# A nanobody against a DUF488 domain-containing protein

The target was a DUF488 domain-containing protein from the Terrabacteria group: MDHIKIKRVYEPPEDTDGKRILVDRLWPRGISKKRAALDSWAKEIAPSPDLRKWFGHEAKKLNDFGKAYRGELTRNPDAMAWASKIADWLKQGDVTLLYAAKNPQVNHALILKDWLEQKILKIEI

The starting nanobody, numbered sequentially along its chain, was: DVQLQASGGGSVQAGGSLRLSCVASQNIESFGLMGWYRQVPGSQRERVALIRGSATAYAGSVEGRFTISRDNAKNSIYLQMNNLKPEDSAVYYCRATNRGDYWGQGTQVTVSS

Co-folded model of the target and the binder:
């Protein structure tokens, strides 16, 4: 409860997901709006197109990707606005970041979750 | 019902160290926000250190001196307090939230000059 979680958008929605936020820049292929059951689409905080292309979801690049993506988030005013909104939602339950990438251990949502947790704690302290 | 038991307080001279422990009666992975707070008589409880997931944050007055950590296997969070000052003297409370808001009973820390 009161957790930021990540989940593939293709997995079935569950009541325990809380607020469901898609964090990919592009709409995932093969899923309808109804089946995705989003509360929001935060495409403005997804990695830049060039960074996503360079990353290619390659495990060996995850550390360097993480550094670059955190830099993008820190410079992006929309990311701080989303951190504030998510902090408010966490008062009422869980928040689940949805992503399309196949590997649950190698994706941008992992980095975004950690970044949000840090920013939200700065708001809460 | 969740119970939190705080321990590890005591008396120490300025510059000394103490480690506080807070043991939960249930799996602490179920909590979203956990932390340590402190209170001197006549004042409101103030935030000392918070932990959520892998992220930690500290009040400015303790940053660099205190470290919050957790051990899921022991259902515990800790507060390592180094370079203690007389103004750190207080009753320290651990707190955890999920759907409810749970507080430990507190442990007294007294720092003498």
């Amino acid at each position: 409860m009161d957790h930021i979680k990540i989940k593939r958008v293709y997995e079935p929605p569950e009541d325990t997901d809380g607020k469901r936020i898609l964090v990919d820049r592009l709409w995932p292929r093969g899923i309808s709006k109804k089946r995705a059951a989003l509360d929001s689409w935060a495409k403005e905080i997804a990695p830049s197109p060039d960074l996503r292309k360079w990353f290619g979801h390659e495990a060996k690049k995850l550390n360097d990707f993480g550094k670059a993506y955190r830099g993008e988030l820190t410079r992006n005013p929309d990311a701080m606005a989303w951190a504030s909104k998510i902090a408010d939602w966490l008062k009422q339950g869980d928040v689940t970041l949805l992503y399309a990438a196949k590997n649950p251990q190698v994706n941008h949502a992992l980095i975004l979750k950690d970044w949000l947790e840090q920013k939200i704690l700065k708001i809460e302290i | 019902d969740v119970q939190l038991q705080a321990s590890g307080g005591g008396s120490v001279q300025a510059g000394g160290s103490l480690r506080l422990s807070c043991v939960a009666s249930q799996n602490i992975e179920s909590f979203g926000l956990m932390g340590w707070y402190r209170q001197v008589p006549g004042s409101q409880r103030e935030r000392v250190a918070l932990i959520r997931g892998s992220a930690t944050a500290y009040a400015g007055s303790v940053e660099g001196r205190f470290t919050i950590s957790r051990d899921n296997a022991k259902n515990s969070i800790y507060l390592q307090m180094n370079n203690l000052k007389p103004e750190d003297s207080a009753v320290y409370y651990c707190r955890a939230t999920n759907r409810g808001d749970y507080w430990g009973q507190g442990t007294q820390v007294t720092v003498s000059s």

Nothing was measured in a lab, and every structure and outcome here is a computed prediction.

## CDR1 and CDR2 at the target's two ends

Let's begin with Gly32Lys/Ala57Pro. The binder's Gly32, in CDR1, made a backbone-to-backbone hydrogen bond with the target's Met1, while Ala57, in CDR2, rested against the target's Leu121 and Ile125. With these changes, the complex was predicted to form far less readily. No reliable pose emerged. Lysine may have crowded a close backbone approach, or proline may have distorted CDR2, but this mutant could not separate the two.

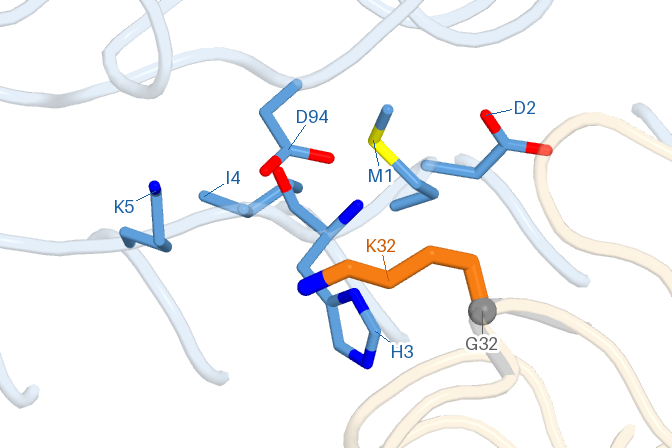
Gly32Lys, laid onto the earlier design's pose near the target's Met1, Asp2 and His3, with the old side chain gray, the new one orange and target residues blue. The close-ups each come from a single predicted structure, whose polar contacts are dashed; the description keeps to bonds found in a majority of the models.

Next came Ser30Gln, in CDR1, where the serine only grazed the target's Met1 and His3. This variant was predicted to bind better, and it became the running best. Glutamine brushed the same residues just as lightly, so the contacts did not explain the gain.

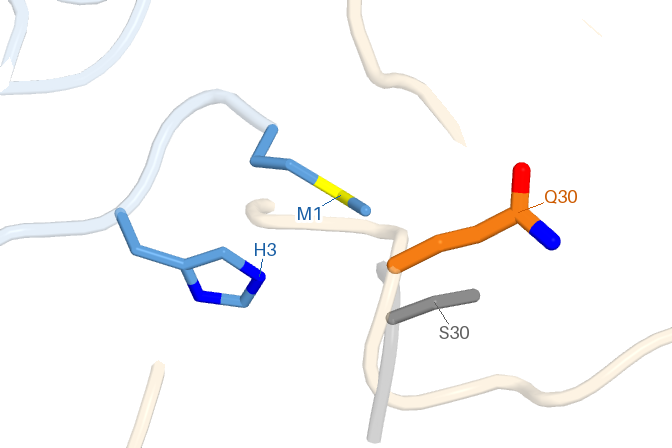
Ser30Gln beside the target's Met1 and His3.

Onto that design went Ala57Leu/Tyr58Arg/Asn98Phe. Ala57 lay against the target's Leu121 and Ile125, Tyr58 skimmed Ile125, and Asn98, in CDR3, lightly touched the target's Met1 and Asp2. The prediction flagged a possible large loss of affinity. The binder had no dependable placement. Leucine suits a hydrophobic patch chemically but may have needed more room than alanine left, and either of the other changes could also have been responsible.

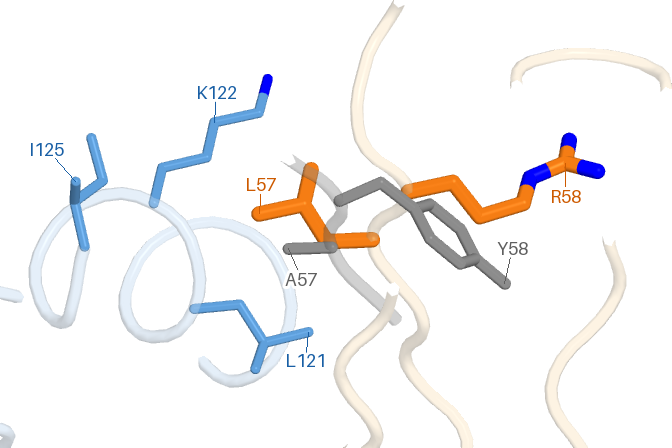
Ala57Leu and Tyr58Arg near the target's Leu121, Lys122 and Ile125.

Now take Gly32Phe/Ala59Pro. In the running best, Gly32 made only light contact with the target's Met1, Asp2 and His3, and Ala59, in CDR2, just reached the target's Ile125. The computed call was much weaker binding than the running best, with no trustworthy pose. An aromatic ring in place of glycine and a proline in the backbone were both plausible ways to disturb a loop.

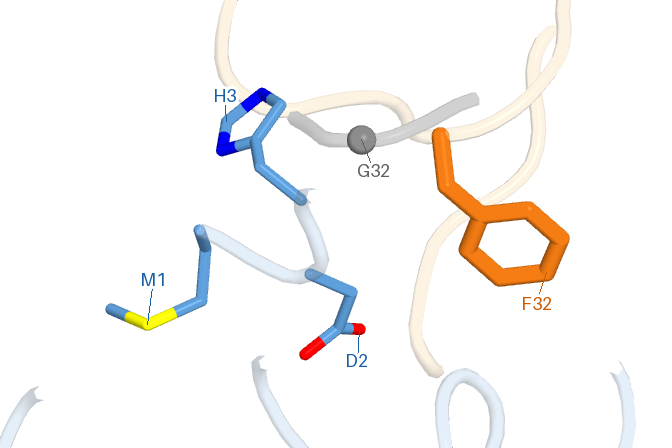
Gly32Phe beside the target's Met1, Asp2 and His3.

## CDR2 on the C-terminal helix, with the neighbouring loops

Gln30Ser/Ala55Arg paired a return to serine with a change in CDR2. Gln30 had grazed the target's Met1 and His3, and Ala55 nestled against Glu117, Gln118 and Leu121 on the target's helix. In the model, this appeared to leave the binder far worse at binding, without a settled pose. The starting design had docked with Ser30, so suspicion fell on the arginine. Despite the acidic target residues nearby, its long side chain may not have fitted.

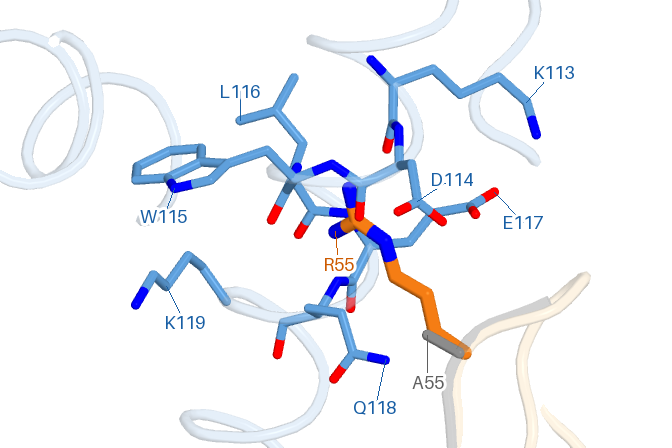
Ala55Arg, laid onto the earlier design's pose near the target's Asp114, Glu117 and Gln118.

Leu50Ser/Ser54Asp/Ala57Phe stayed within CDR2. Leu50 leaned on the target's Leu121, Glu124 and Ile125, Ser54 hydrogen-bonded to the target's Asp114, and Ala57 met Leu121 and Ile125. The binder was predicted to hold the target much less firmly, and no convincing complex was found. Each change carried a risk: serine gave up hydrophobic surface, aspartate brought a negative charge toward another, and phenylalanine added bulk.

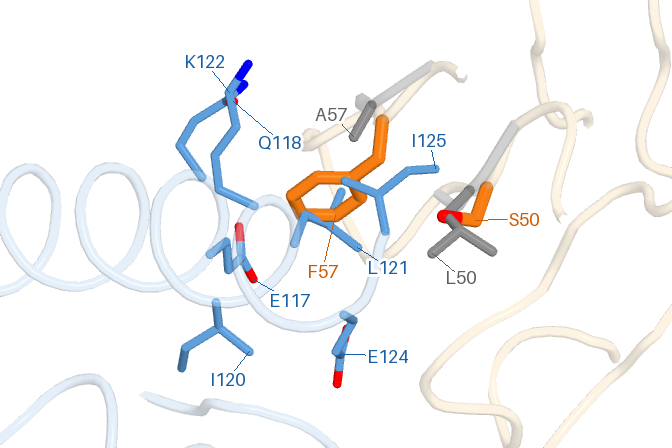
Leu50Ser and Ala57Phe, laid onto the earlier design's pose near the target's Leu121, Glu124 and Ile125.

With Thr56Ile/Asn98Asp we turn to two lighter contacts. Thr56, in CDR2, brushed the target's Gln118 and Leu121, and Asn98 brushed its Met1 and Asp2. This complex was expected to form less readily. Ile56 grazed only Leu121, Asp98 kept the same faint contacts, and the binder's Phe31 gained a backbone hydrogen bond to the target's His3. Repulsion between Asp98 and the target's Asp2 was one possible cause, though untested on its own.

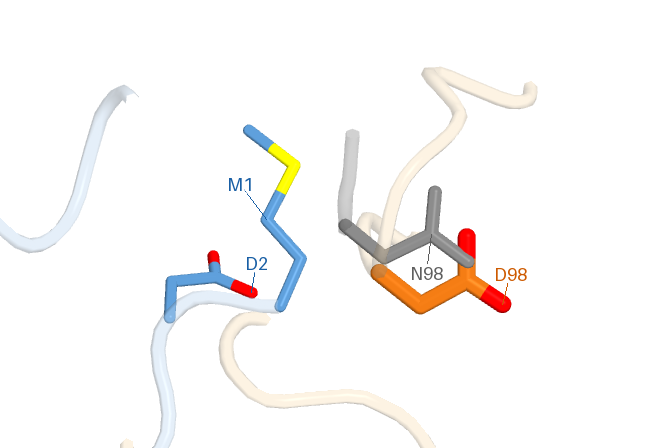
Asn98Asp near the target's Met1 and Asp2.

Leu50Met/Asn98Arg/Arg99Met reached both ends of the target. Leu50 sat against the target's Leu121, Glu124 and Ile125. In CDR3, Asn98 and Arg99 lightly touched the target's Met1 and Asp2, with Arg99 also skimming Gln92. The variant was predicted to bind far worse and had no reliable pose. Methionine may have fitted the helix less well than branched leucine, or shifting the positive charge may have unsettled CDR3.

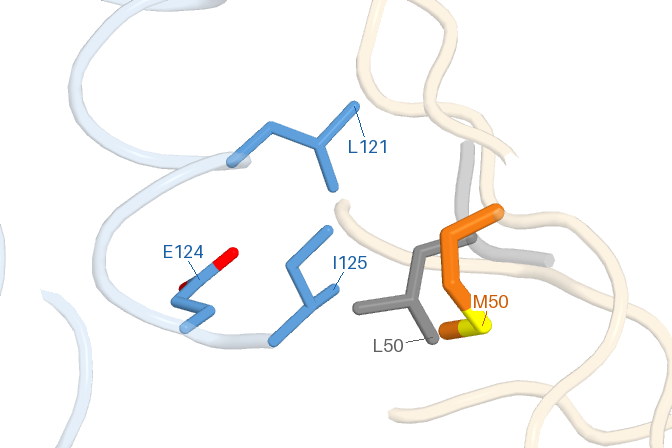
Leu50Met beside the target's Leu121, Glu124 and Ile125.

Then came Ala55Tyr alone, replacing the methyl group that lay against the target's Glu117, Gln118 and Leu121. Here the model flagged a possible steep drop in affinity. It could no longer place the binder with confidence, and this time the cause was a single change. The large phenol ring probably could not be accommodated against the helix, at least with the rest of CDR2 as it stood.

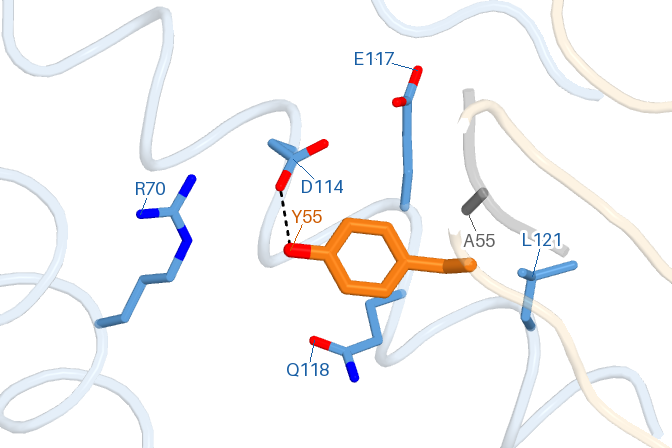
Ala55Tyr near the target's Asp114, Glu117, Gln118 and Leu121.

## CDR1 along the N-terminus, and its partner loops

Glu29Asp shortened a CDR1 residue whose backbone hydrogen-bonded to the target's His3. Binding was computed to be weaker than in the running best. Aspartate kept both the charge and that bond, so the contacts offered no explanation. The shorter side chain may have favored a different loop shape.

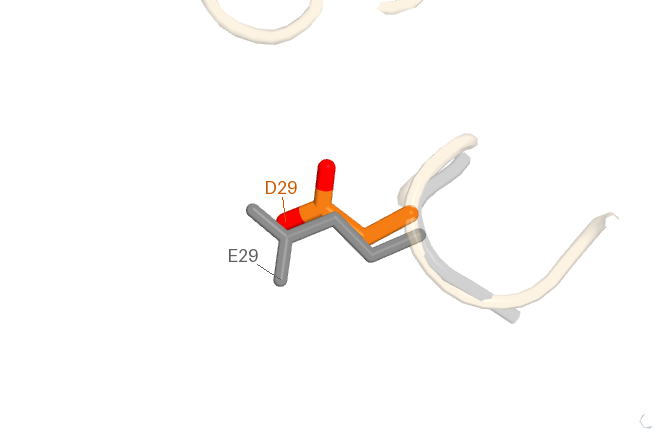
Glu29Asp, with no target residue close enough to be drawn.

Gly32Lys was then tried by itself, at the glycine that skimmed the target's Met1, Asp2 and His3. In the model, it appeared to leave the binder much worse at binding, with no credible pose. So the lysine was sufficient, without the proline that had accompanied it earlier. Glycine needs little room and allows unusual backbone angles, and either property might have mattered here.

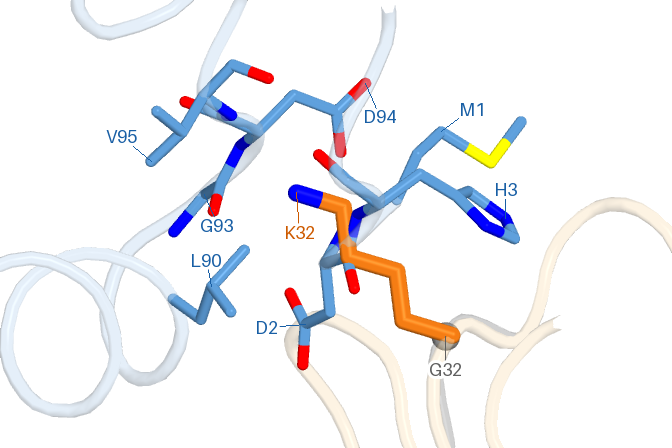
Gly32Lys, laid onto the earlier design's pose near the target's Met1, Asp2, His3 and Asp94.

Gly32Pro put a compact, uncharged residue at that same light contact with the target's first residues. The binder was predicted to hold the target far less firmly, and again its placement was uncertain. Positive charge therefore could not be the whole problem at this position. Lysine and proline both add a side chain and restrict the backbone, which suggested a need for glycine itself.

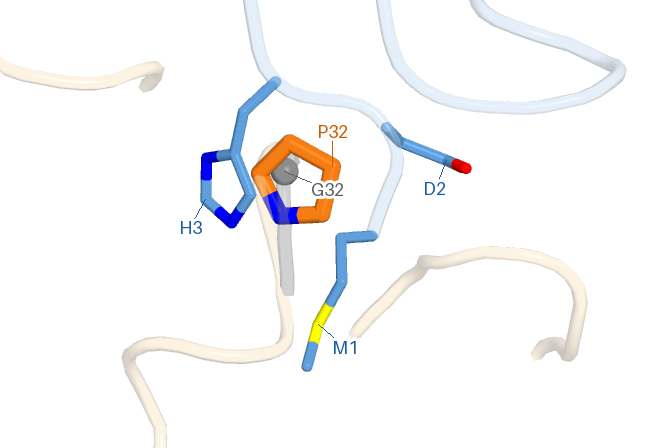
Gly32Pro, laid onto the earlier design's pose beside the target's Met1, Asp2 and His3.

Gly32Ser/Ala55Phe/Asn98Asp involved all three loops. Gly32 and Asn98 lay at the fringe of the target's N-terminus, while Ala55 pressed against the target's Glu117, Gln118 and Leu121. The complex was expected to form much less readily, and no clear pose emerged. Phenylalanine resembled the tyrosine already tried at 55, and the other two changes were suspect as well, so we could not tell whether serine alone was tolerated at 32.

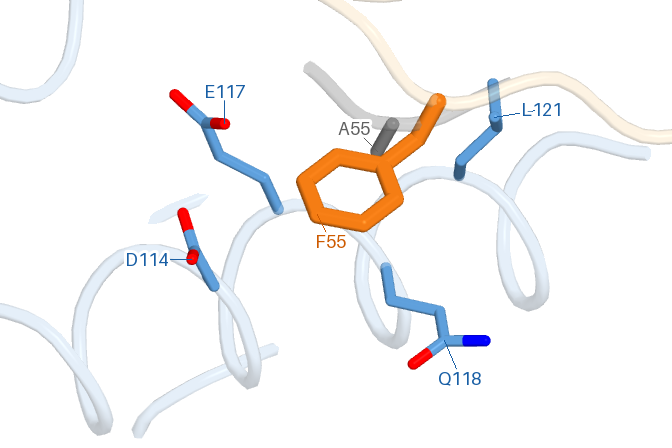
Ala55Phe near the target's Asp114, Glu117, Gln118 and Leu121.

## Between the N-terminus and the helix

Consider Phe31Thr/Arg52Asp/Ala57Met. Phe31 grazed the target's Met1 and His3, and Ala57 rested on its Leu121 and Ile125. Arg52, in CDR2, spanned the site: it hydrogen-bonded to the backbone of the target's Asp2, lay against Glu117 and Leu121, and formed a salt bridge with Glu124. This variant was predicted to bind far worse, with no dependable pose. Aspartate would have put a negative charge among acidic target residues, a plausible cause that the accompanying changes left unproven.

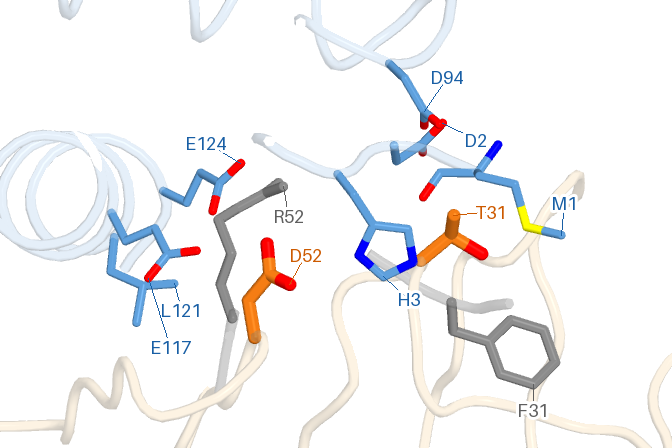
Arg52Asp and Phe31Thr, laid onto the earlier design's pose near the target's Asp2, His3, Glu117, Leu121 and Glu124.

In Gln30Ile/Thr97Val, two polar residues became hydrophobic. Gln30 had brushed the target's Met1 and His3, and Thr97, in CDR3, its Asp2. The prediction pointed to little or no change in affinity, and the running best stayed. Ile30 grazed only His3, and Val97 made no steady contact. Elsewhere, the binder's Phe31 gained a backbone hydrogen bond to His3, while Ala55 lost its packing against the target's Leu121. These shifts may have offset each other.

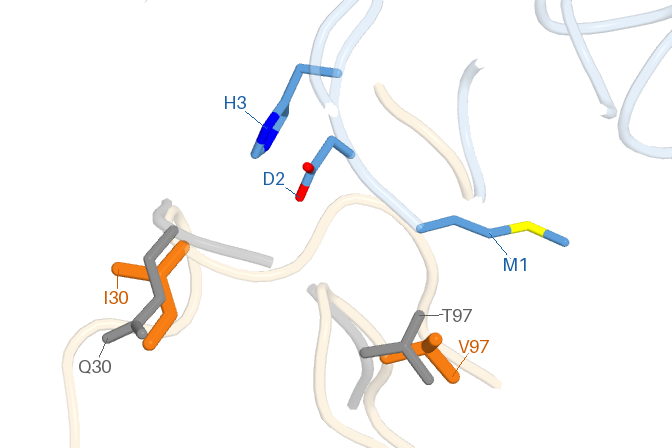
Gln30Ile and Thr97Val near the target's Met1, Asp2 and His3.

Arg52Met/Ala55His replaced the arginine that linked the target's Asp2 backbone to Glu117, Leu121 and Glu124, together with the alanine against Glu117, Gln118 and Leu121. The computed call was improved binding, and this became the running best.

Met52 gave up the salt bridge and hydrogen bond, and settled against the target's Glu117, Ile120 and Leu121. His55 hydrogen-bonded to both the backbone and side chain of the target's Asp114, while resting on Glu117 and Gln118. The binder also gained contacts with the target's Met1: Leu33 packed against it, and Thr97 and the backbone of Asn98 hydrogen-bonded to its backbone.

Methionine plausibly suited the hydrophobic face of the helix. Histidine's smaller, polar ring may have fitted where arginine, tyrosine and phenylalanine apparently had not, or it may have needed Met52 beside it. Neither change could take the credit alone.

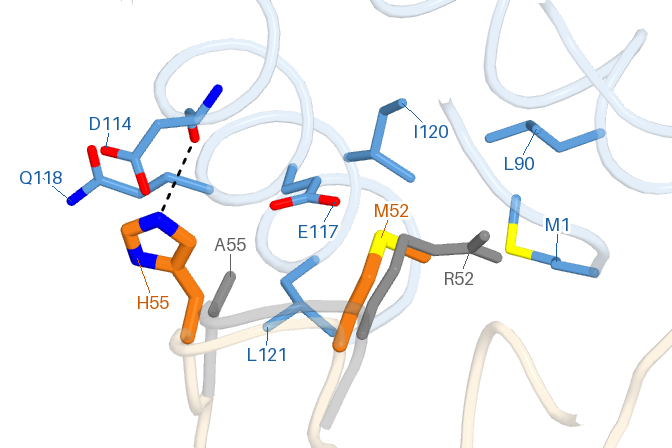
Arg52Met and Ala55His beside the target's Asp114, Glu117, Gln118, Ile120 and Leu121.

## CDR3 near the target's Asp2

On this new background came Glu29Phe/Arg99Ser. The backbone of Glu29 hydrogen-bonded to the target's His3. Arg99 now formed a salt bridge with the target's Asp2, and lay against its Gln92 while hydrogen-bonding to that residue's backbone. In the model, the pair appeared to leave the binder far worse at binding, with no reliable pose. Serine could not replace arginine's reach or charge, but position 29 had already been sensitive to a much milder change.

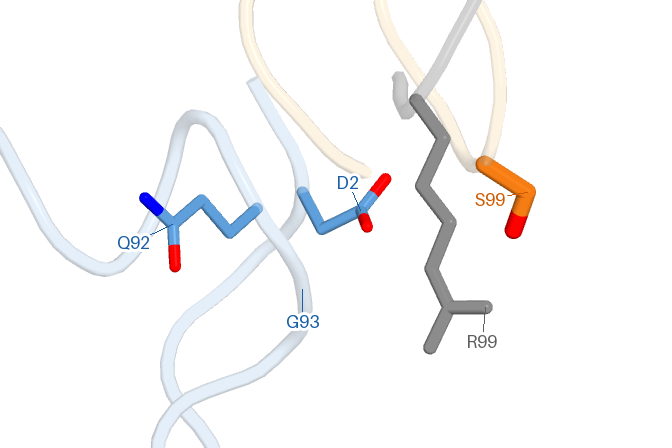
Arg99Ser near the target's Asp2, Gln92 and Gly93.

Tyr58Asn/Arg99His/Gly100Asn also altered that arginine, with its links to the target's Asp2 and Gln92. Tyr58 only skimmed the target's Ile125, and Gly100, in CDR3, had no steady contact. The binder was predicted to hold the target more firmly, making this the running best. His99 hydrogen-bonded to Asp2 through its backbone, Asn58 still just brushed Ile125, and Asn100 had no lasting contact. The salt bridge was thus dispensable in this combination. A better-seated CDR3 backbone might explain the gain, though no change was isolated.

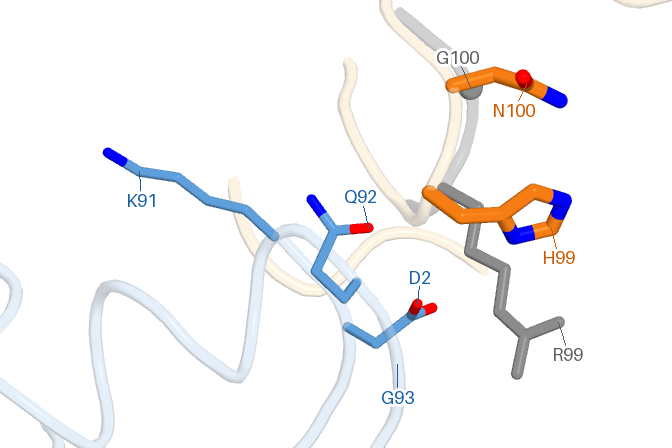
Arg99His and Gly100Asn near the target's Asp2, Lys91, Gln92 and Gly93.

## The whole interface

The best design overall carried Ser30Gln/Arg52Met/Ala55His/Tyr58Asn/Arg99His/Gly100Asn. It was predicted to bind far better than the start, with a confidently modelled interface.

Its sequence was: DVQLQASGGGSVQAGGSLRLSCVASQNIEQFGLMGWYRQVPGSQRERVALIMGSHTANAGSVEGRFTISRDNAKNSIYLQMNNLKPEDSAVYYCRATNHNDYWGQGTQVTVSS

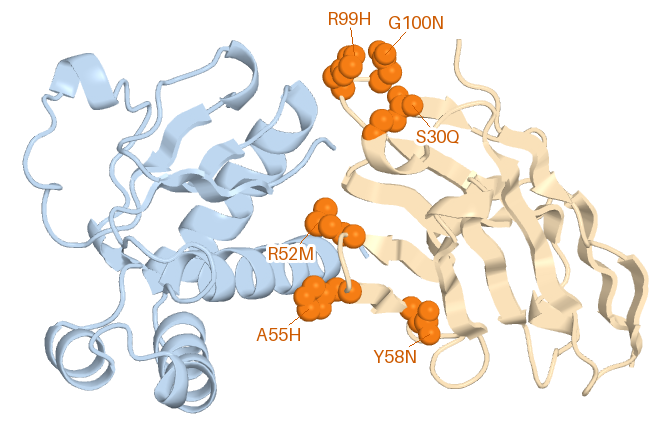
The whole final complex, with the target pale blue, the binder pale orange and the side chains that differ from the start as orange spheres.

So what did this target want? Along its C-terminal helix and tail, the predictions favored a hydrophobic surface from the binder's Leu50, Met52 and small Ala57, covering the target's Ile120, Leu121 and Ile125. Polar anchors flanked that surface: the binder's His55, introduced together with Met52, bonded to the target's Asp114, and the framework's Arg47 bonded to the backbone of the target's Glu124.

At the target's N-terminus, the predictions favored hydrogen bonds made largely through backbone. The binder's Gly32, Thr97 and Asn98 engaged the target's Met1, His99 engaged Asp2, and Glu29 engaged His3, while the binder's Leu33 supplied packing against Met1. Glycine at 32 and glutamate at 29 were worth keeping, and glutamine was preferred to serine at 30. Salt bridges from positions 52 and 99 were not required.

The clearest things to avoid, on these predictions, were lysine or proline at 32, aspartate at 29, and tyrosine or probably arginine at 55. Replacing Leu50 or Ala57, or putting an acidic residue at 52, 54 or 98, also went with predicted losses, but always alongside other changes, so those remain weaker warnings.